# Reading the helical face of an anti-sigma factor antagonist

An isoleucine stood out from one helix of our target, a hydrophobic knob with a lysine and two arginines for neighbours. That target was an anti-sigma factor antagonist, and a 64-residue minibinder faced it with its third and fourth helices.

The target sequence: MSPRYGTRFADTGATATLLRITTTTGSGAARIVHLNGQVDQDQRLRLESALERAVADRPPRLVVDLAGLGFCDSTGLNALLKTRIAARAAGLPLVLAAPTSQTRRLLEITGADEVFTIYDSVRAALADTAAHTE

The starting binder: SLPPEIRKILDDVEGGKLEEVARDPFRALDIIGALTRHYQEQGDHARVRESQRLLVRIHAAANQ

This is the structural model for those sequences.
């Protein structure tokens, strides 16, 4: 154990069923929403509220980072679809980044992969300045 | 038997009125999202898949 950390409350004991949502700013002032854990019905309102806030802030670009999302069901899919509707209405480019193989499979089997622009990593999403989601 | 709200959306989609359903896309997505969760709880994987595809279709129609 490393007591030199000081008293840092960022250390969570979050379970696999707990969704953590954090936001950072990337290159070009892109807003990055990081999803960590799992999305099910219990987390629906938290997820939708966080994404609505991200759109309402009107960043130049919105990236939803799926790398830490171990489980994404229809609740997560629906939240992403609603967010894309809101983002398009606001003229806000929205992309997805780093889906796990399980999440990518969900996107493919539903046809959502044809709706979203999806990058293999957040770095790739930030490097691509061609946010043409027409 | 399905709740009237869900049956109406499904009937409208089958009747070629997807654009009308997509006029209130957040409501439609919420309703069909609830249907999809119900099928998941029942283990009805075929209907889960079909309702998930409907979510995507409603979204696509709303963005026209």

Every structure and change in binding here was a model's prediction rather than an observation. A script chose the mutations, and each trial was compared with the best design up to that point, the incumbent.

## The middle of the interface

In the first trial, G33L with H59W was judged to have worse predicted binding than the starting design, which stayed. The binder's Leu33 reached target Arg44, Ser74, Thr75 and Asn78, where glycine had only grazed Asn78. Trp59 kept the histidine's packing but traded its hydrogen bond to target Arg84 for one to the Leu81 backbone. Binder Leu55 left target Asn78, so the added bulk may have unsettled the fit.

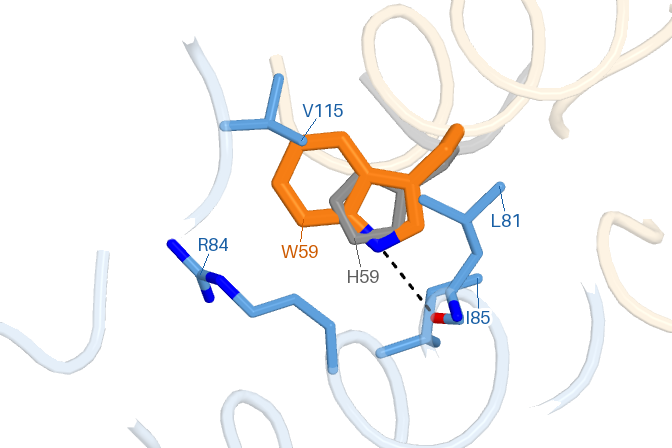
H59W beside target Leu81, Arg84, Ile85 and Val115, with the old side chain gray, the new one orange and target residues blue. The close-ups each come from a single predicted structure, whose polar contacts are dashed; the text counts only contacts that most of the models share.

The R37F and V56N variant was predicted to associate far less readily than the incumbent, and the model could not place it reliably. Binder Arg37 had hydrogen-bonded to target Gln41, which phenylalanine's ring could not do. Val56 had rested on target Thr110 and Ala112, where a polar amide was plausibly costly to bury.

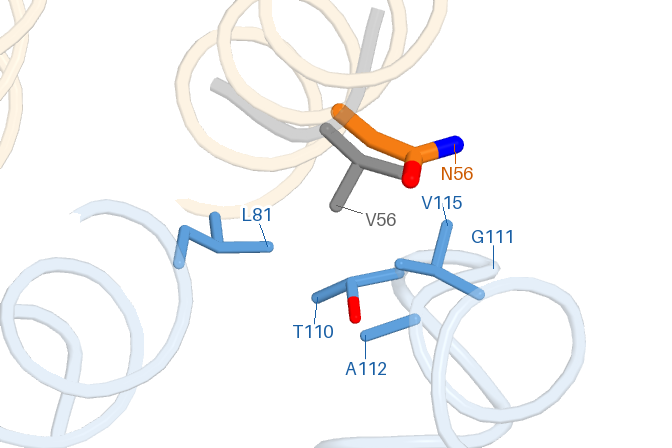
V56N, laid onto the earlier pose, near target Leu81, Thr110, Ala112 and Val115.

All told, R37Q, Q52V, V56I and H59N were predicted to bind more strongly, and became the incumbent. The binder's Gln37 still lay against target Gln41, without putting a positive charge near target Arg44. Val52 gave up a hydrogen bond to target Ser74 but stayed on Thr110, while the longer Ile56 reached target Leu81. Asn59 hydrogen-bonded to both target Arg84 and the Leu81 backbone. Binder Gln40 also gained bonds to target Asp73 and Ser74. No one mutation could claim the credit.

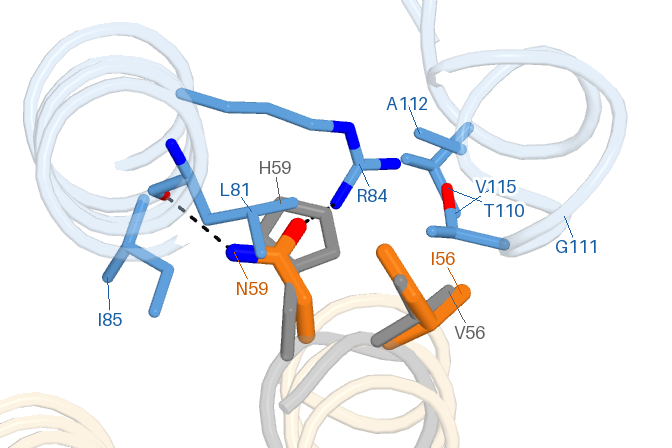
H59N and V56I among target Leu81, Arg84, Ile85, Thr110 and Ala112.

## Around the target's Ile85

With P25Q, F26L, L29G and A60S, predicted affinity fell sharply, and no dependable complex emerged. The binder's Pro25, Phe26 and Leu29 had all enclosed target Ile85, whereas Ala60 had hardly met the target. The mutations probably dismantled that hydrophobic cover, and glycine may also have loosened the helix.

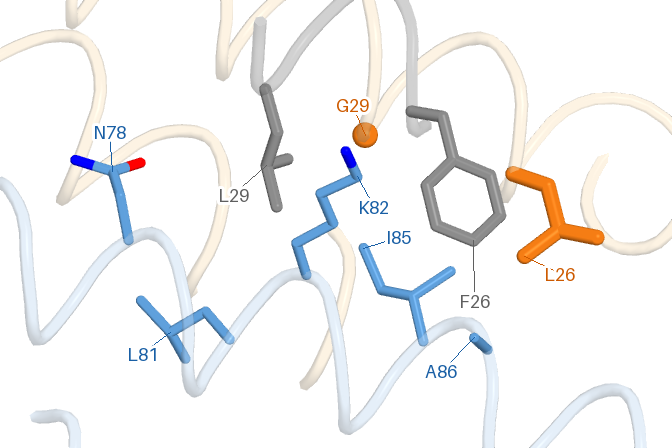
F26L and L29G facing target Asn78, Leu81, Lys82, Ile85 and Ala86.

When F26A and A62L were introduced, modelled binding was greatly weakened, leaving the arrangement uncertain. Binder Phe26 had spread across target Lys82, Ile85 and Ala86, a surface alanine could hardly cover. Ala62 had only brushed target Ile85, and leucine there evidently offered no rescue.

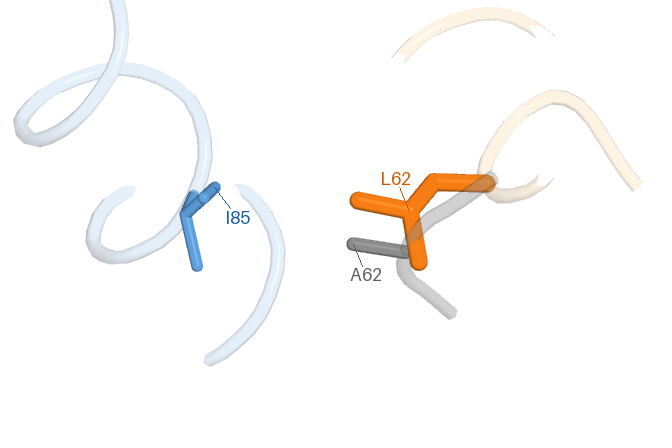
A62L, laid onto the earlier pose, beside target Ile85.

If L29M and R53Y were made, the model indicated, binding would be badly compromised. The binder's Met29 retained the backbone hydrogen bond to target Asn78 but lost leucine's contact with Ile85. Tyr53 found no lasting partner, where arginine had bonded to the backbone of target Ile109. Either loss could have mattered.

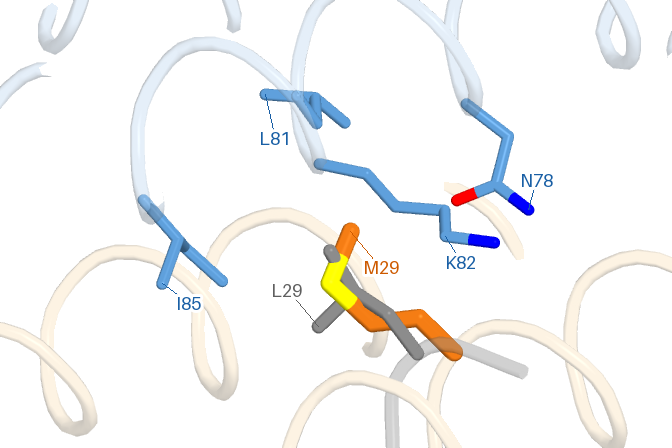
L29M against target Asn78, Leu81, Lys82 and Ile85.

## The Ser74 edge and the flanks

Q40E with R53K was judged better in predicted binding and took over as incumbent. Binder Glu40 hydrogen-bonded to the side chain and backbone of target Ser74, as glutamine had, but now set a negative charge near target Asp73. Lys53 rested on target Thr110 instead of bonding to the Ile109 backbone, and binder Ala62 met target Ile85. A carboxylate can be a strong hydrogen-bond acceptor, but these contacts did not clearly explain the gain.

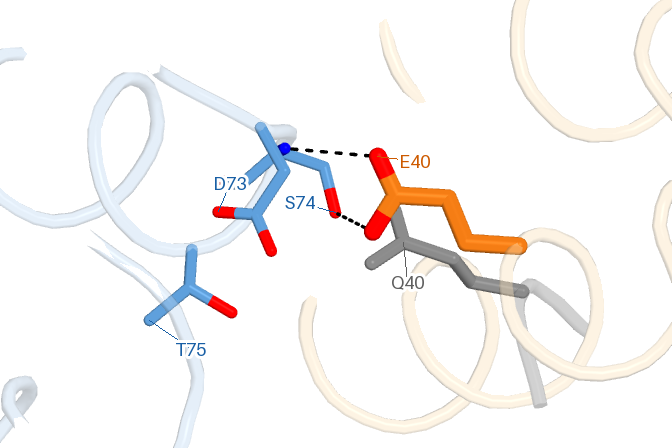
Q40E beside target Asp73, Ser74 and Thr75.

The P25N and F26A variant was expected to associate much less readily, and its position could not be settled. Both original binder residues had lain against target Ile85. A polar amide and a small methyl group presumably left that knob poorly covered.

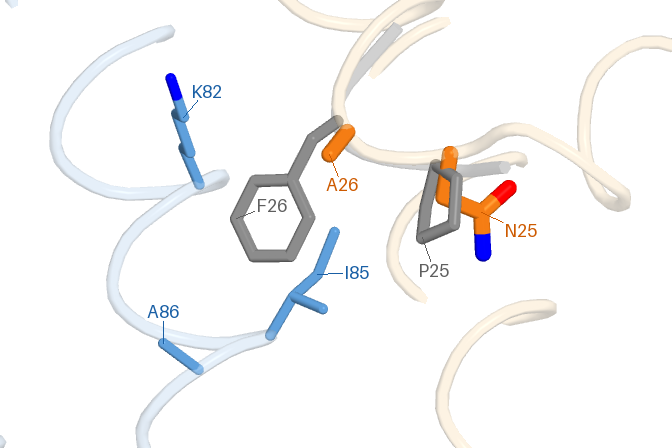
F26A and P25N opposite target Lys82, Ile85 and Ala86.

Overall, E40Q with N63Y was predicted to bind far more weakly. The binder's Gln40 merely skimmed target Asp73, and the Ser74 bonds disappeared. Tyr63 leaned on target Arg88 without asparagine's hydrogen bond. Central packing on target Leu81 and Asn78 also thinned. Since Gln40 had bonded well in an earlier incumbent, glutamine alone seemed an incomplete explanation.

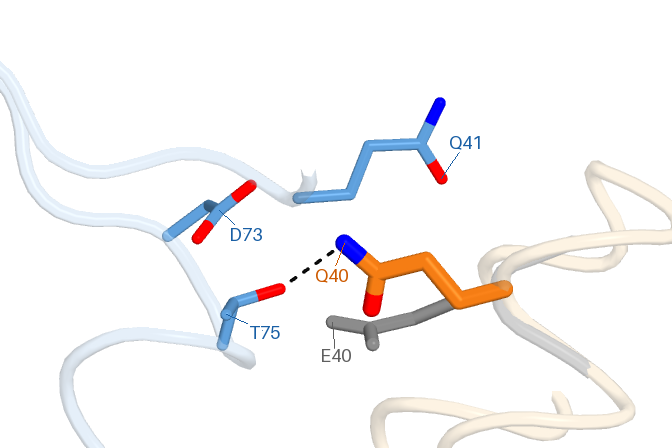
E40Q near target Gln41, Asp73 and Thr75, with the old binder laid onto the new pose.

With P25A, F26M, Q37S and E40A, computed affinity decreased. Binder Met26 preserved the ring's contacts with target Lys82, Ile85 and Ala86, but the shortened residues withdrew: Ala25 scarcely reached target Ile85, Ser37 scarcely reached target Gln41, and Ala40 let go of Ser74. Methionine's hydrophobic length may explain why this setback was milder than the others involving position 26.

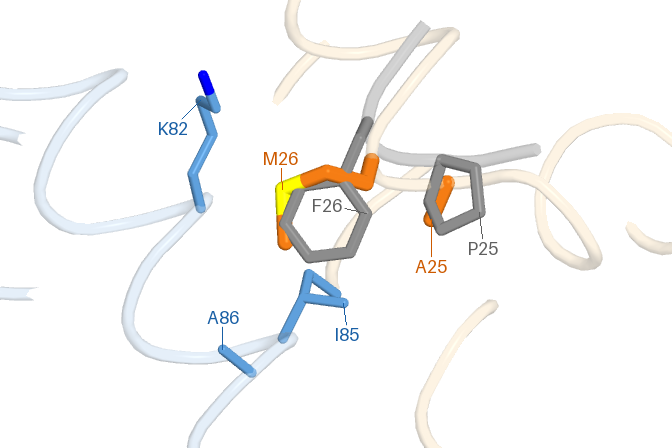
F26M and P25A over target Lys82, Ile85 and Ala86.

## The target's arginines and the Ile109 corner

Introducing E40Q, R49Q, K53E and N63D weakened predicted binding severely. Binder Asp63 formed salt bridges with target Arg84 and Arg88, and Gln40 hydrogen-bonded to target Asp73 and Ser74. However, Gln49 and Glu53 lost their predecessors' hold on target Ile109 and Thr110. That corner, at a helix end with exposed carbonyls, plausibly preferred long, positive side chains.

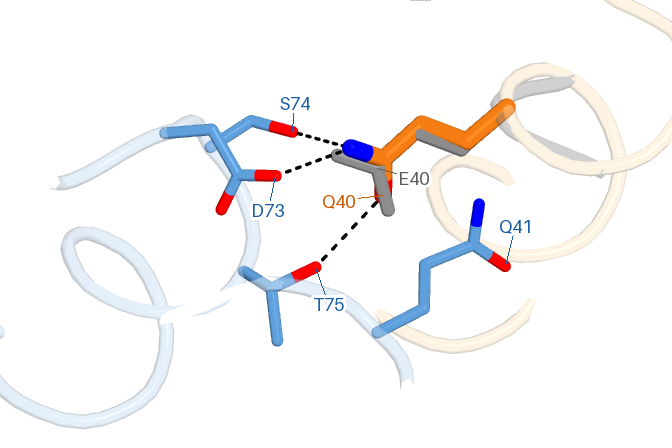
E40Q near target Gln41, Asp73, Ser74 and Thr75, with the old binder laid onto the new pose.

Were D30E, Q37T, N59Y and N63E made, binding would probably suffer greatly; the model found no trustworthy placement. Binder Asp30 had paired with target Lys82, Gln37 had touched target Gln41, and the two asparagines had bonded to target Arg84 and Arg88. Tyrosine may have crowded position 59, though the cause could not be isolated.

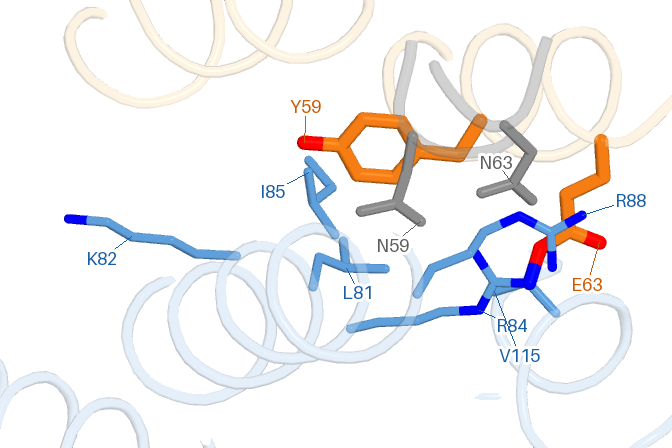
N59Y and N63E near target Leu81, Arg84, Ile85 and Arg88.

The K53Q, L55F, N59L and A60H variant was rated far worse in predicted binding. The binder's Leu59 touched target Ile85 and Val115 but forfeited asparagine's hydrogen bonds. Phe55 moved from target Asn78 to Leu81 and Ile85, Gln53 bonded to the target's Thr110 backbone, and His60 made no stable contact. Binder Asp30 lost its salt bridge and Leu29 its backbone bond, suggesting that the new packing came at the expense of polar anchors.

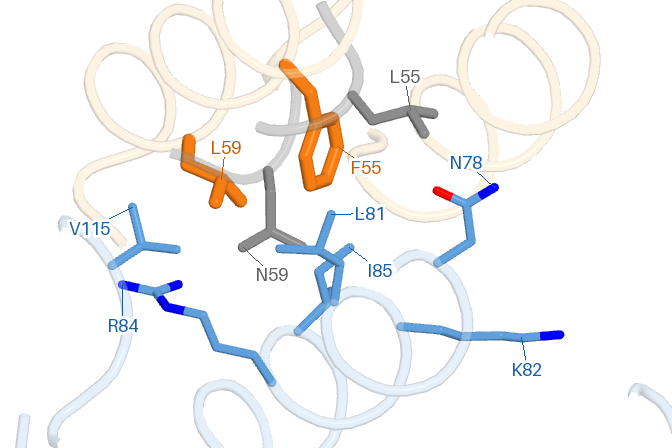
N59L and L55F among target Asn78, Leu81, Arg84, Ile85 and Val115.

The K53R and N63D variant was predicted to associate more readily, and replaced the incumbent. Binder Arg53 recovered its hydrogen bond to the target's Ile109 backbone while resting on Thr110. Asp63 turned a neutral hydrogen bond with target Arg88 into salt bridges with Arg84 and Arg88. Those bridges had also appeared in a losing variant, so they seemed to need support from the rest of the interface.

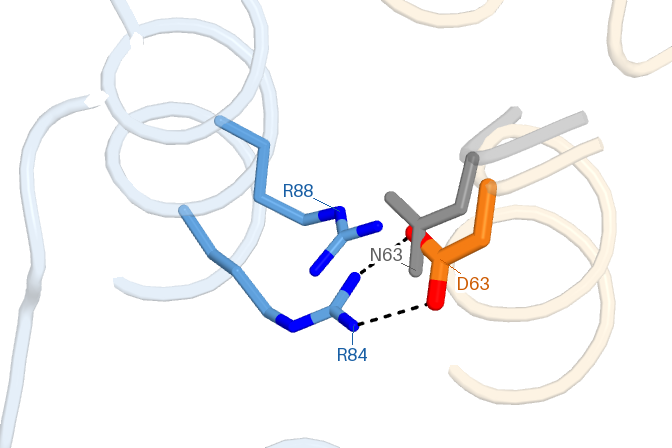
N63D facing target Arg84 and Arg88.

## The hydrophobic patch and its rim

Taken together, D30S, I56V, N59Y and D63E were expected to bind much more weakly, with no credible complex obtained. Binder Ser30 lacked the charge to pair with target Lys82, and Val56 was shorter than the isoleucine spanning target Leu81, Gly111, Ala112 and Val115. Tyr59 and Glu63 again enlarged residues that had fitted against the target's arginines. Any of these might have contributed.

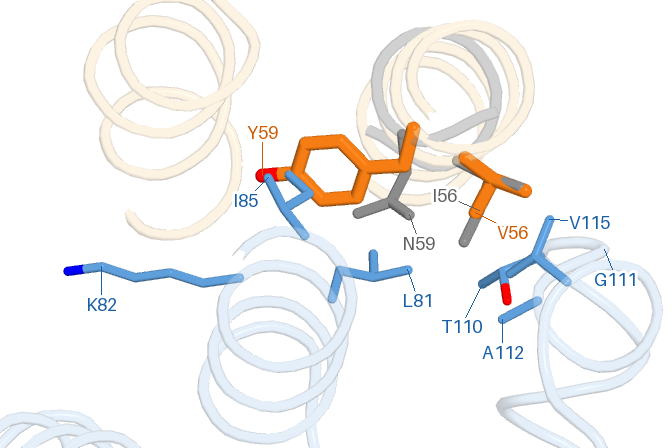
N59Y and I56V near target Leu81, Ile85, Thr110, Ala112 and Val115.

With P25N and A62L, modelled affinity dropped steeply. The binder shifted: Leu62 gained contact with target Ile85 and a backbone hydrogen bond to Arg88, but Asn25 lost proline's touch on Ile85, and Phe26 came off its target patch. The new contacts apparently could not replace the old cover.

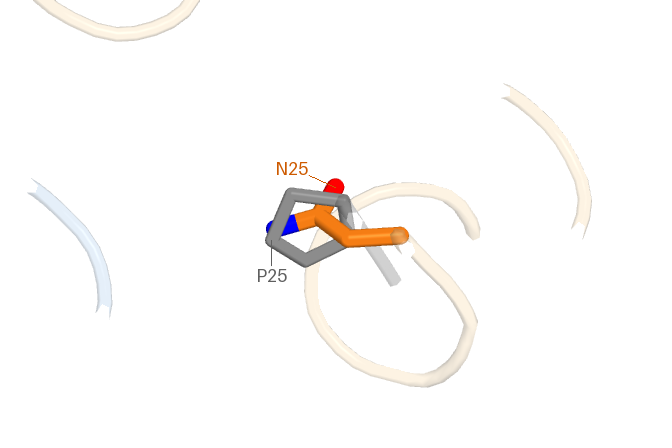
P25N, with the old binder laid onto the new pose and no target residue near enough to draw.

When P25N was introduced with E40Q, predicted binding was greatly reduced. Again the binder moved and its Asn25 found no steady partner. Gln40 lost glutamate's bonds to target Ser74, while binder Phe26 left target Lys82 and Leu29 left Asn78 and Leu81. The repeated shift suggested that proline helped seat this end, although it was never changed alone.

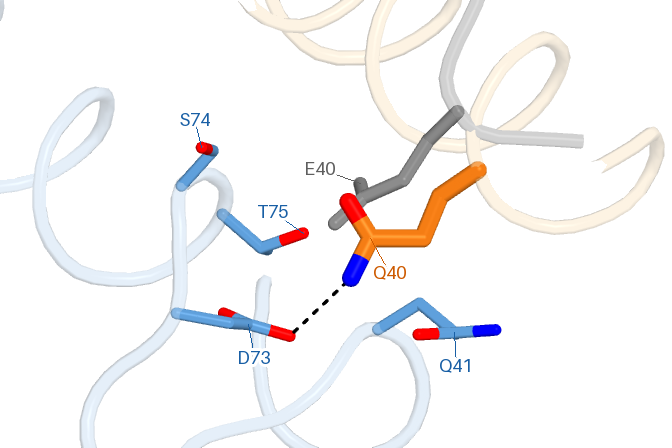
E40Q near target Gln41, Asp73, Ser74 and Thr75, with the old binder laid onto the new pose.

If R49P, V52F, I56A and D63E were made, binding would be expected to deteriorate badly, and the docking remained unresolved. Proline, replacing the binder arginine on target Ile109, risked distorting the helix. Phe52 may have been too large beside target Thr110, Ala56 too small to reach target Leu81, and Glu63 differently placed for the salt bridges.

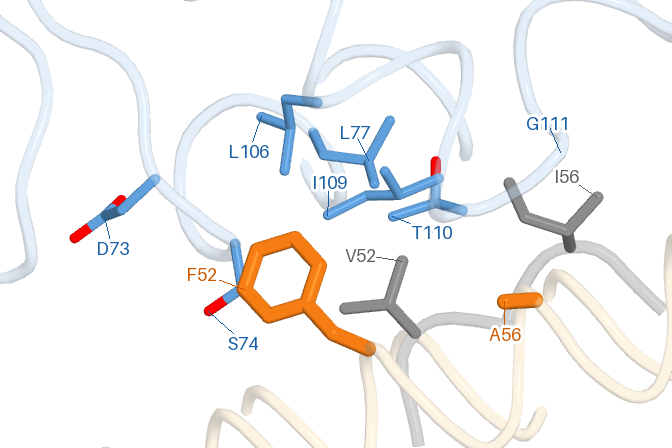
V52F and I56A near target Ser74, Leu77, Ile109, Thr110 and Gly111.

## What the target asked of a binder

The best design was the incumbent established by K53R and N63D. It carried R37Q, Q40E, Q52V, V56I, H59N and N63D, with Arg53 restored. Its modelled interface was confident and its predicted binding far better than the start's.

Its sequence: SLPPEIRKILDDVEGGKLEEVARDPFRALDIIGALTQHYEEQGDHARVRESVRLLIRINAAADQ

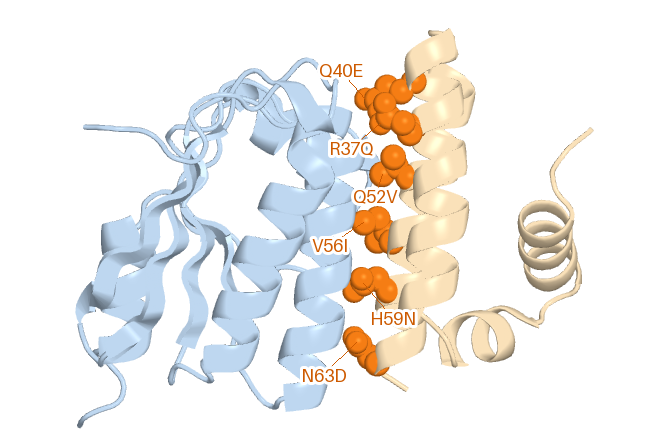
The final complex, with the target pale blue, the binder pale orange and side chains differing from the start as orange spheres.

Because mutations always came in groups, these preferences remained inferences. The predictions favored a hydrophobic cover of binder Pro25, Phe26 and Leu29 over target Ile85, with compact, branched Val52 and Ile56 along the target's Thr110 and Ala112. They favored a small amide at binder position 59, bonding to target Arg84 and the Leu81 backbone.

Around that core, they favored aspartates at binder positions 30 and 63, facing target Lys82 and the Arg84 and Arg88 pair, and long, basic residues at 49 and 53 by target Ile109. At the other edge, they favored neutral binder Gln37 on target Gln41 and binder Glu40 bonding to target Ser74. They disfavored stripping the hydrophobic cover, making binder position 56 polar or tiny, putting bulky rings at 59, and gaining new contacts at the cost of established ones.